The target is an HTH araC/xylS-type domain-containing protein from a Gammaproteobacteria bacterium.

Target sequence: MSSIQQLISEVDLTMLSPIQLAQEQGMSRRTLERHLQSKFAVTPLQLQHYARIKNARKILINSKQSLAAIALECGYYDQAHFNNHFKEQTGETPEAYRHRKLDRLKN

Starting nanobody, numbered sequentially along the chain: QVQLQESGGGLVQAGGSLRLSCAASGSTVSDYPVTWYRQAPGKQREWVATMNPAGRTAYASSVEGRFTLSRDNAKNTVYLQMNSLKPEDTAVYYCNLFILLFNYWGQGTQVTVSS

Every structure and outcome here reflects a computational prediction of the interface, and none is a laboratory measurement.

How does T50H/F98L/Y104W compare with the starting design, our initial reference? It ranks far lower, and no reliable pose emerges. In the reference, CDR2's T50 rests on target L72 and E73, while in CDR3, F98 covers target A51, N55 and C74 and Y104 grazes target R29. Histidine may crowd the threonine's site and leucine may underfill the ring's, but neither effect is isolated.

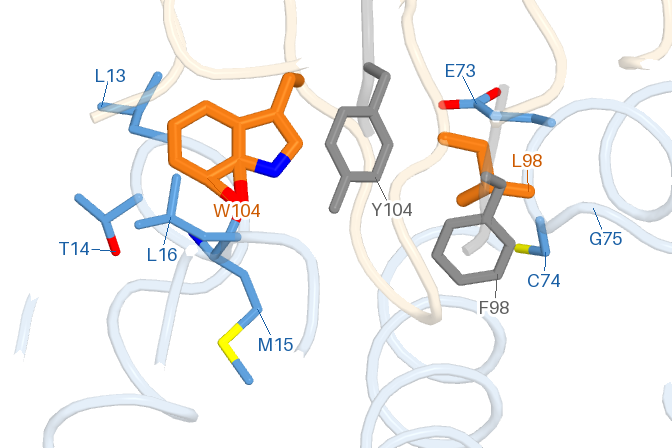
F98L and Y104W with target L13 to L16 and E73 to G75, showing old side chains in gray, new ones in orange and target residues in blue. In every panel, a dashed line is a polar contact in that particular model; the discussion ignores those that don't recur across predictions.

What happens with A58V/F98W/F102R? This candidate is predicted to be severely damaging and cannot be placed with confidence. CDR2's A58 originally meets target A69, and CDR3's F102 brushes target V11, L16 and S17. Enlarging both A58 and F98 could overfill existing contacts, though the new charge at 102 may also matter.

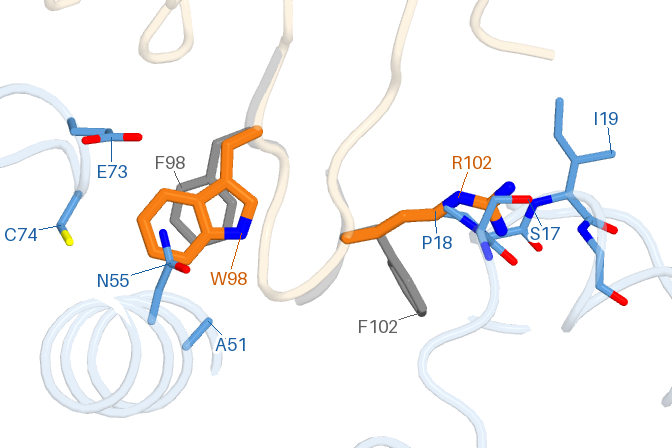
F102R and F98W overlaid on the reference pose, with target S17, A51, N55 and E73.

Where does T50K/A54W/T57V, entirely within CDR2, rank? Far lower, with its position on the target uncertain. The reference sets A54 against target Y77, while T57 only skims target L72. Lysine at 50 could in principle pair with target E73, but it and the tryptophan may need more room than this patch offers.

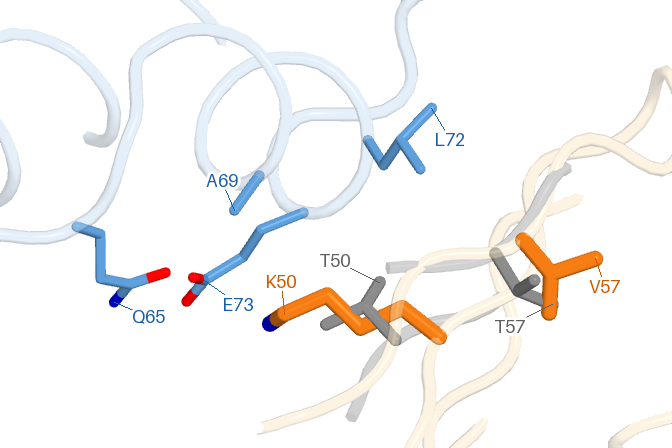
T50K and T57V with target Q65, A69, L72 and E73.

How does T35S/F98R/F102A fare? It ranks higher and becomes the reference. R98 keeps the old ring's contact with target N55 and trades those with A51 and C74 for a salt bridge to target E73 and a hydrogen bond to its backbone. In CDR1, S35 touches that glutamate more lightly than threonine does, while A102 settles against target S17.

The pose also shifts: binder L100 leaves target E33, gains P18 and A51, and hydrogen bonds through its backbone to target N55. Charge pairing is a plausible source of the gain, but the three edits share the credit.

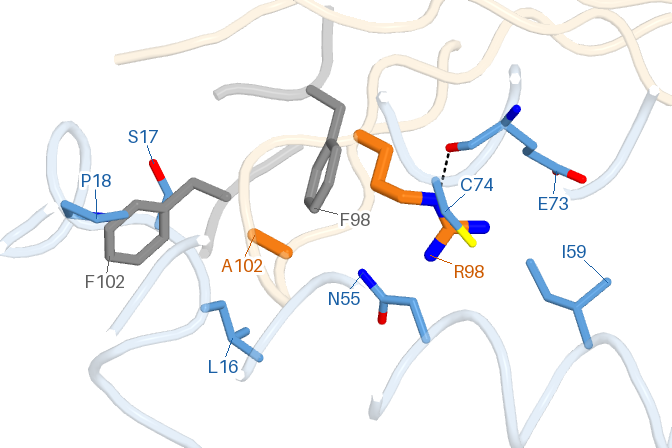
F98R and F102A with target S17, N55, I59 and E73.

What does P33E/A58P/Y104W do to this reference? The prediction is heavy damage, with no dependable pose. CDR1's P33 normally lies against target E73 and G75, so glutamate there could bring like charges together. Proline may strain the backbone at 58, and tryptophan may not reproduce Y104's hydrogen bonds to target S17 and Q20.

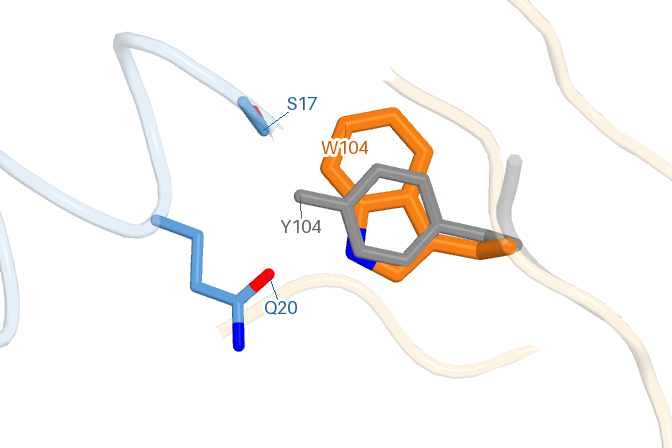
Y104W overlaid on the reference pose, with target S17 and Q20.

What about V29S/Y32N/T57I? It is predicted to be tolerated, ranking about level, so the reference stays. CDR1 position 29 makes no lasting contact with either side chain, and I57 skims target L72 just as threonine does. The hydrogen bonds from Y32 to target R29 and from Y104 to target S17 both disappear, suggesting that neither is essential.

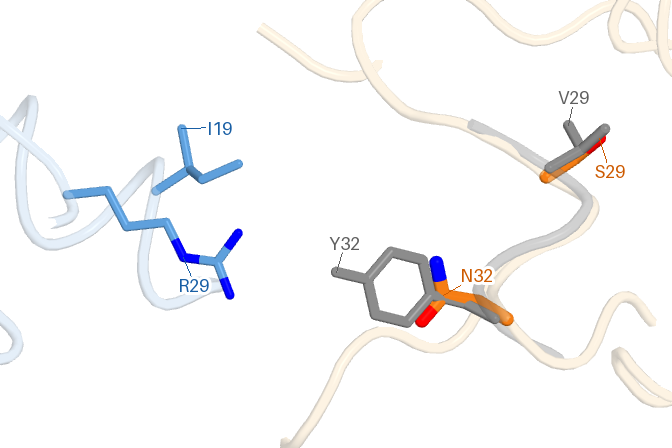
Y32N and V29S with target I19 and R29.

How does the CDR3 pair R98W/A102E rank? Much lower, and the complex is left unresolved. Tryptophan cannot replace arginine's salt bridge to target E73, while glutamate puts a longer, charged group where alanine meets target S17. Either change could be responsible.

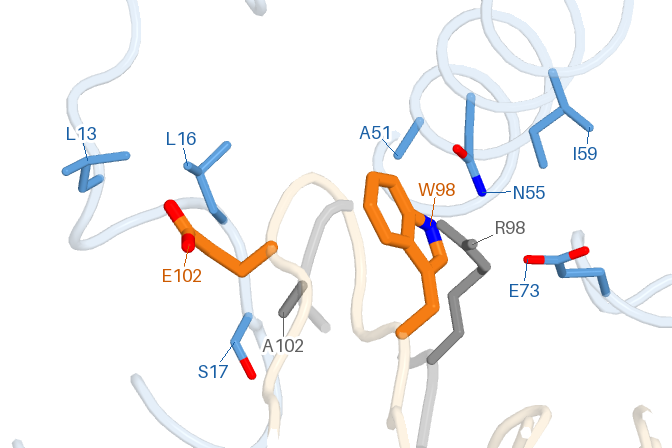
R98W and A102E with target S17, A51, N55 and E73.

What is the effect of P33I/L100F? It is predicted to be highly damaging, with no trustworthy placement. The reference's L100 fits among target P18, L47, Q48 and A51, where a rigid aromatic ring may be the wrong shape. Isoleucine also removes proline's backbone constraint beside target E73 and G75. Keeping both positions nonpolar is not enough here.

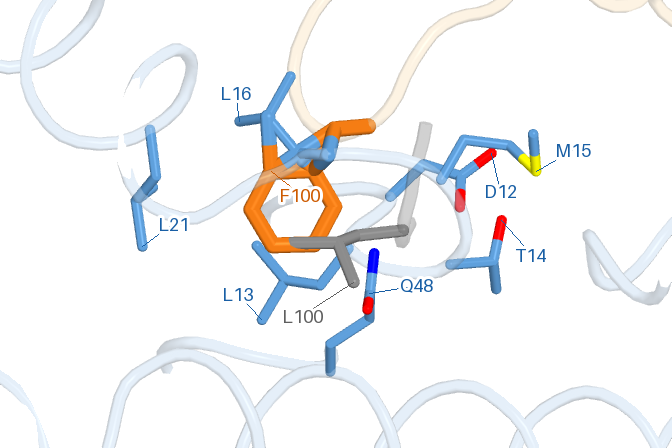
L100F with target M15, L16, L21 and Q48.

Where does P33N/A102F land? Far below the reference, without a settled pose. Asparagine replaces proline's compact ring beside target E73 with a flexible polar group, and phenylalanine restores bulk next to target S17. The starting design accommodates F102, so any clash would have to depend on the shifted pose or the other edits.

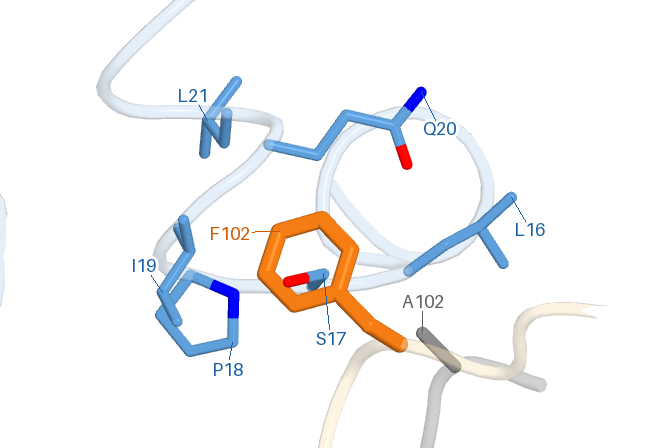
A102F overlaid on the reference pose, with target L16 to L21.

What comes of I99V/L100S in CDR3? This candidate ranks far lower and has no convincing docked position. I99 contacts target I19 in the reference, next to L100's largely nonpolar site. Shortening both side chains, and making one polar, probably sacrifices hydrophobic packing.

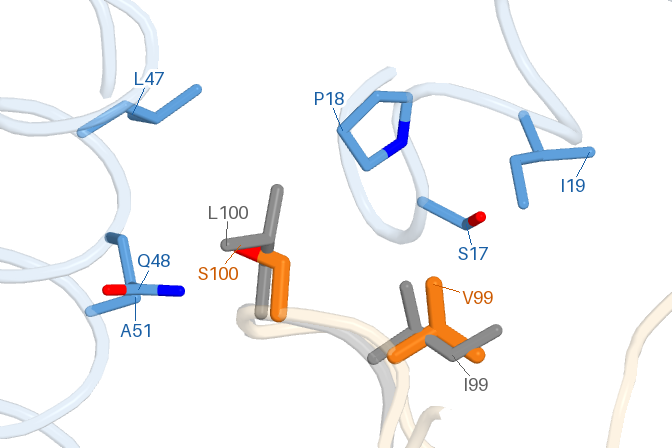
L100S and I99V overlaid on the reference pose, with target P18, I19, L47 and A51.

How does I99Y/N103Q, in the same loop, compare? It is predicted to be advantageous, and both edits enter the reference. Position 99 exchanges packing against target I19 for a hydrogen bond to target E33, whose carboxylate suits a tyrosine hydroxyl. Position 103 has no persistent contact before or after.

The gain comes despite losing Y32's hydrogen bond to target R29 and R98's packing against target N55. The tyrosine offers the more visible explanation, though an indirect contribution from Q103 remains possible.

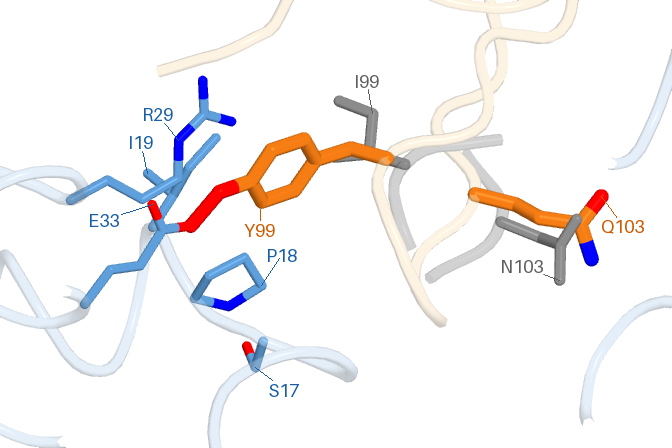
I99Y and N103Q with target I19, R29 and E33.

What follows from Y32F/N52Y? The ranking drops steeply, and the pose becomes uncertain. Y32 now only brushes target R29, but CDR2's N52 rests on target L72 and hydrogen bonds to the backbone of target Y76 and Y77. Tyrosine is unlikely to match that small amide's geometry, making N52Y the likelier, though unproven, cause.

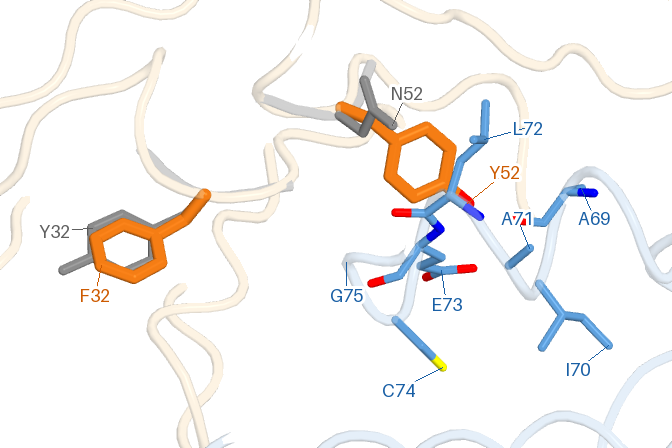
N52Y and Y32F overlaid on the reference pose, with target A69 to G75.

How does R98N/A102Y perform? It ranks much lower and yields no reliable complex. Asparagine is shorter than arginine and neutral, so it cannot keep the salt bridge to target E73. A102 has no stable contact in this reference, but a tyrosine there could still crowd the interface or reshape the loop.

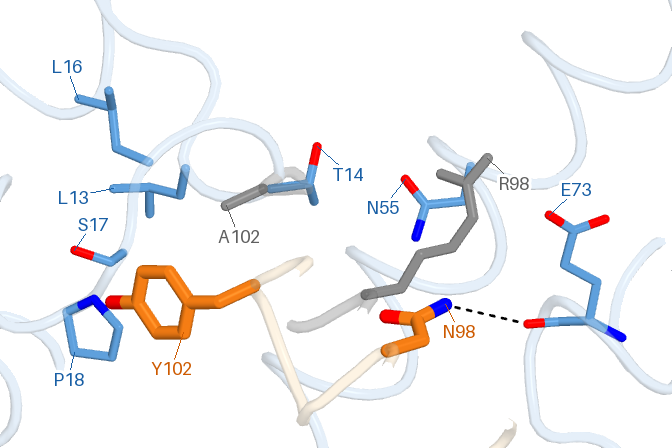
A102Y and R98N with target L16, S17, N55 and E73.

What is predicted for P33H/S35K/L101F? Severe damage, with no well-defined placement. In the reference, P33 presses on target E73, S35 just reaches it, and CDR3's L101 lies against target A51 and K54. All three replacements are larger, so crowding may outweigh any attraction between the new lysine and the target glutamate.

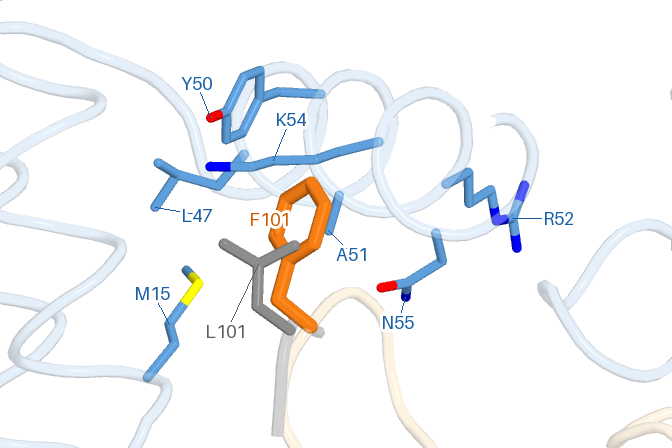
L101F overlaid on the reference pose, with target L47, Y50, A51 and K54.

Where does the CDR1 pair T28D/Y32H stand? It ranks about the same, so it is predicted to be tolerated but is not carried forward. Position 28 makes no steady contact in either form, and histidine gives up only tyrosine's faint touch on target R29. Both positions appear peripheral to the interface.

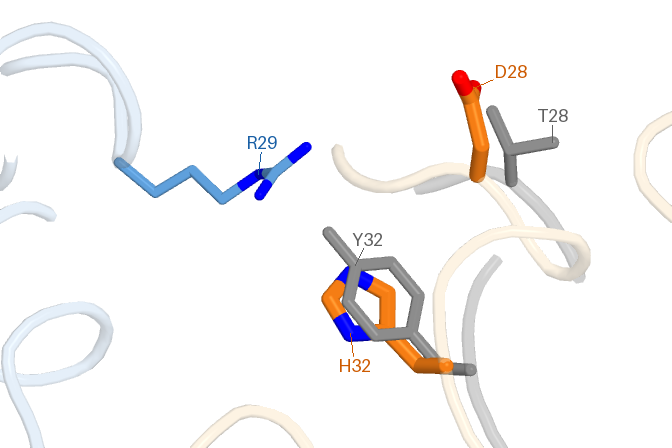
Y32H and T28D with target R29.

And how does Y32H/V34I fare? It ranks higher and becomes the reference. H32 again loses the light contact with target R29, and position 34, also in CDR1, has no lasting contact as valine or isoleucine. Elsewhere, L101 gains packing against target Y50. Comparison with the previous candidate points toward V34I, perhaps acting through the nanobody's internal packing, but the edited residues' contacts do not explain the gain.

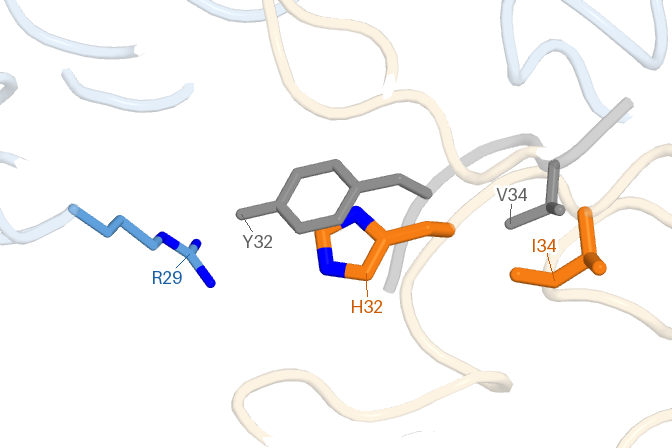
Y32H and V34I with target R29.

What results from A54I/Y99Q? It ranks far lower, so the reference is unchanged. I54 still meets target Y77, as alanine does. Q99 keeps the reference tyrosine's packing against target R29, but loses its hydrogen bond to target E33 and the one from its backbone to target Q23. Glutamine may lack the reach and rigidity to hold that arrangement, although added bulk at 54 could contribute.

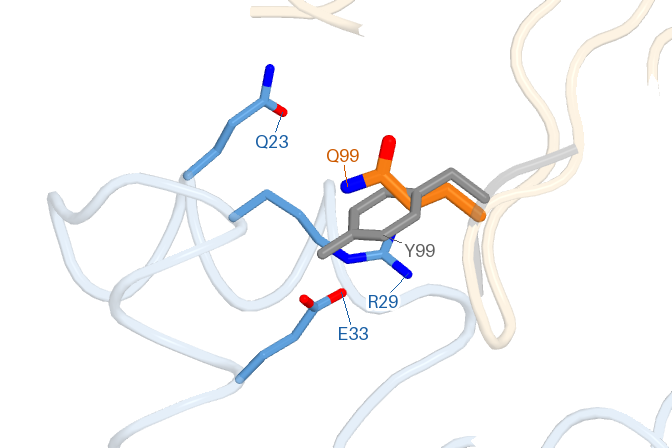
Y99Q with target Q23, R29 and E33.

The best design overall carries Y32H/V34I/T35S/F98R/I99Y/F102A/N103Q. It ranks far higher than the start, and its interface is predicted with confidence.

Final sequence: QVQLQESGGGLVQAGGSLRLSCAASGSTVSDHPISWYRQAPGKQREWVATMNPAGRTAYASSVEGRFTLSRDNAKNTVYLQMNSLKPEDTAVYYCNLRYLLAQYWGQGTQVTVSS

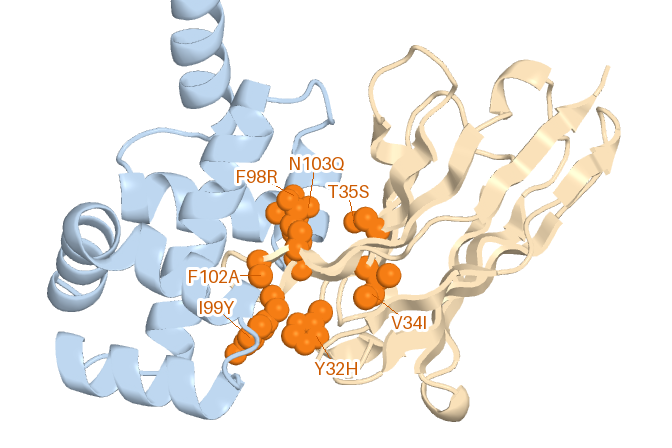
The whole final complex, with the target in pale blue, the binder in pale orange and side chains that differ from the start as orange spheres.

The predictions favor a binder that surrounds target E73, with arginine at 98 for a salt bridge, framework Y37 for a hydrogen bond, and compact P33 and T50 for packing. Nearby, binder N52 and R56 supply hydrogen bonds to the target backbone around Y77. Small A54 and A58 fit against target Y77 and A69 respectively, and framework W47 covers target Q65 and A69.

In CDR3, the favored pattern continues with tyrosine at 99 reaching target E33, leucines at 100 and 101 against the target helix spanning L47 to N55, and alanine at 102. The backbones of binder residues 99, 101 and 102 hydrogen bond to target Q23, so loop shape probably matters alongside side-chain chemistry. Away from direct contact, the H32 and I34 pair is worth keeping.

The predictions argue against removing the charge at 98, replacing P33 or either CDR3 leucine, and adding bulk at 50, 52, 54, 58 or 102. Each of those warnings comes from combined edits, so it marks a risk without proving a rule for any single position. The room for variation appears to lie at peripheral binder positions such as 28, 29, 32 and 57.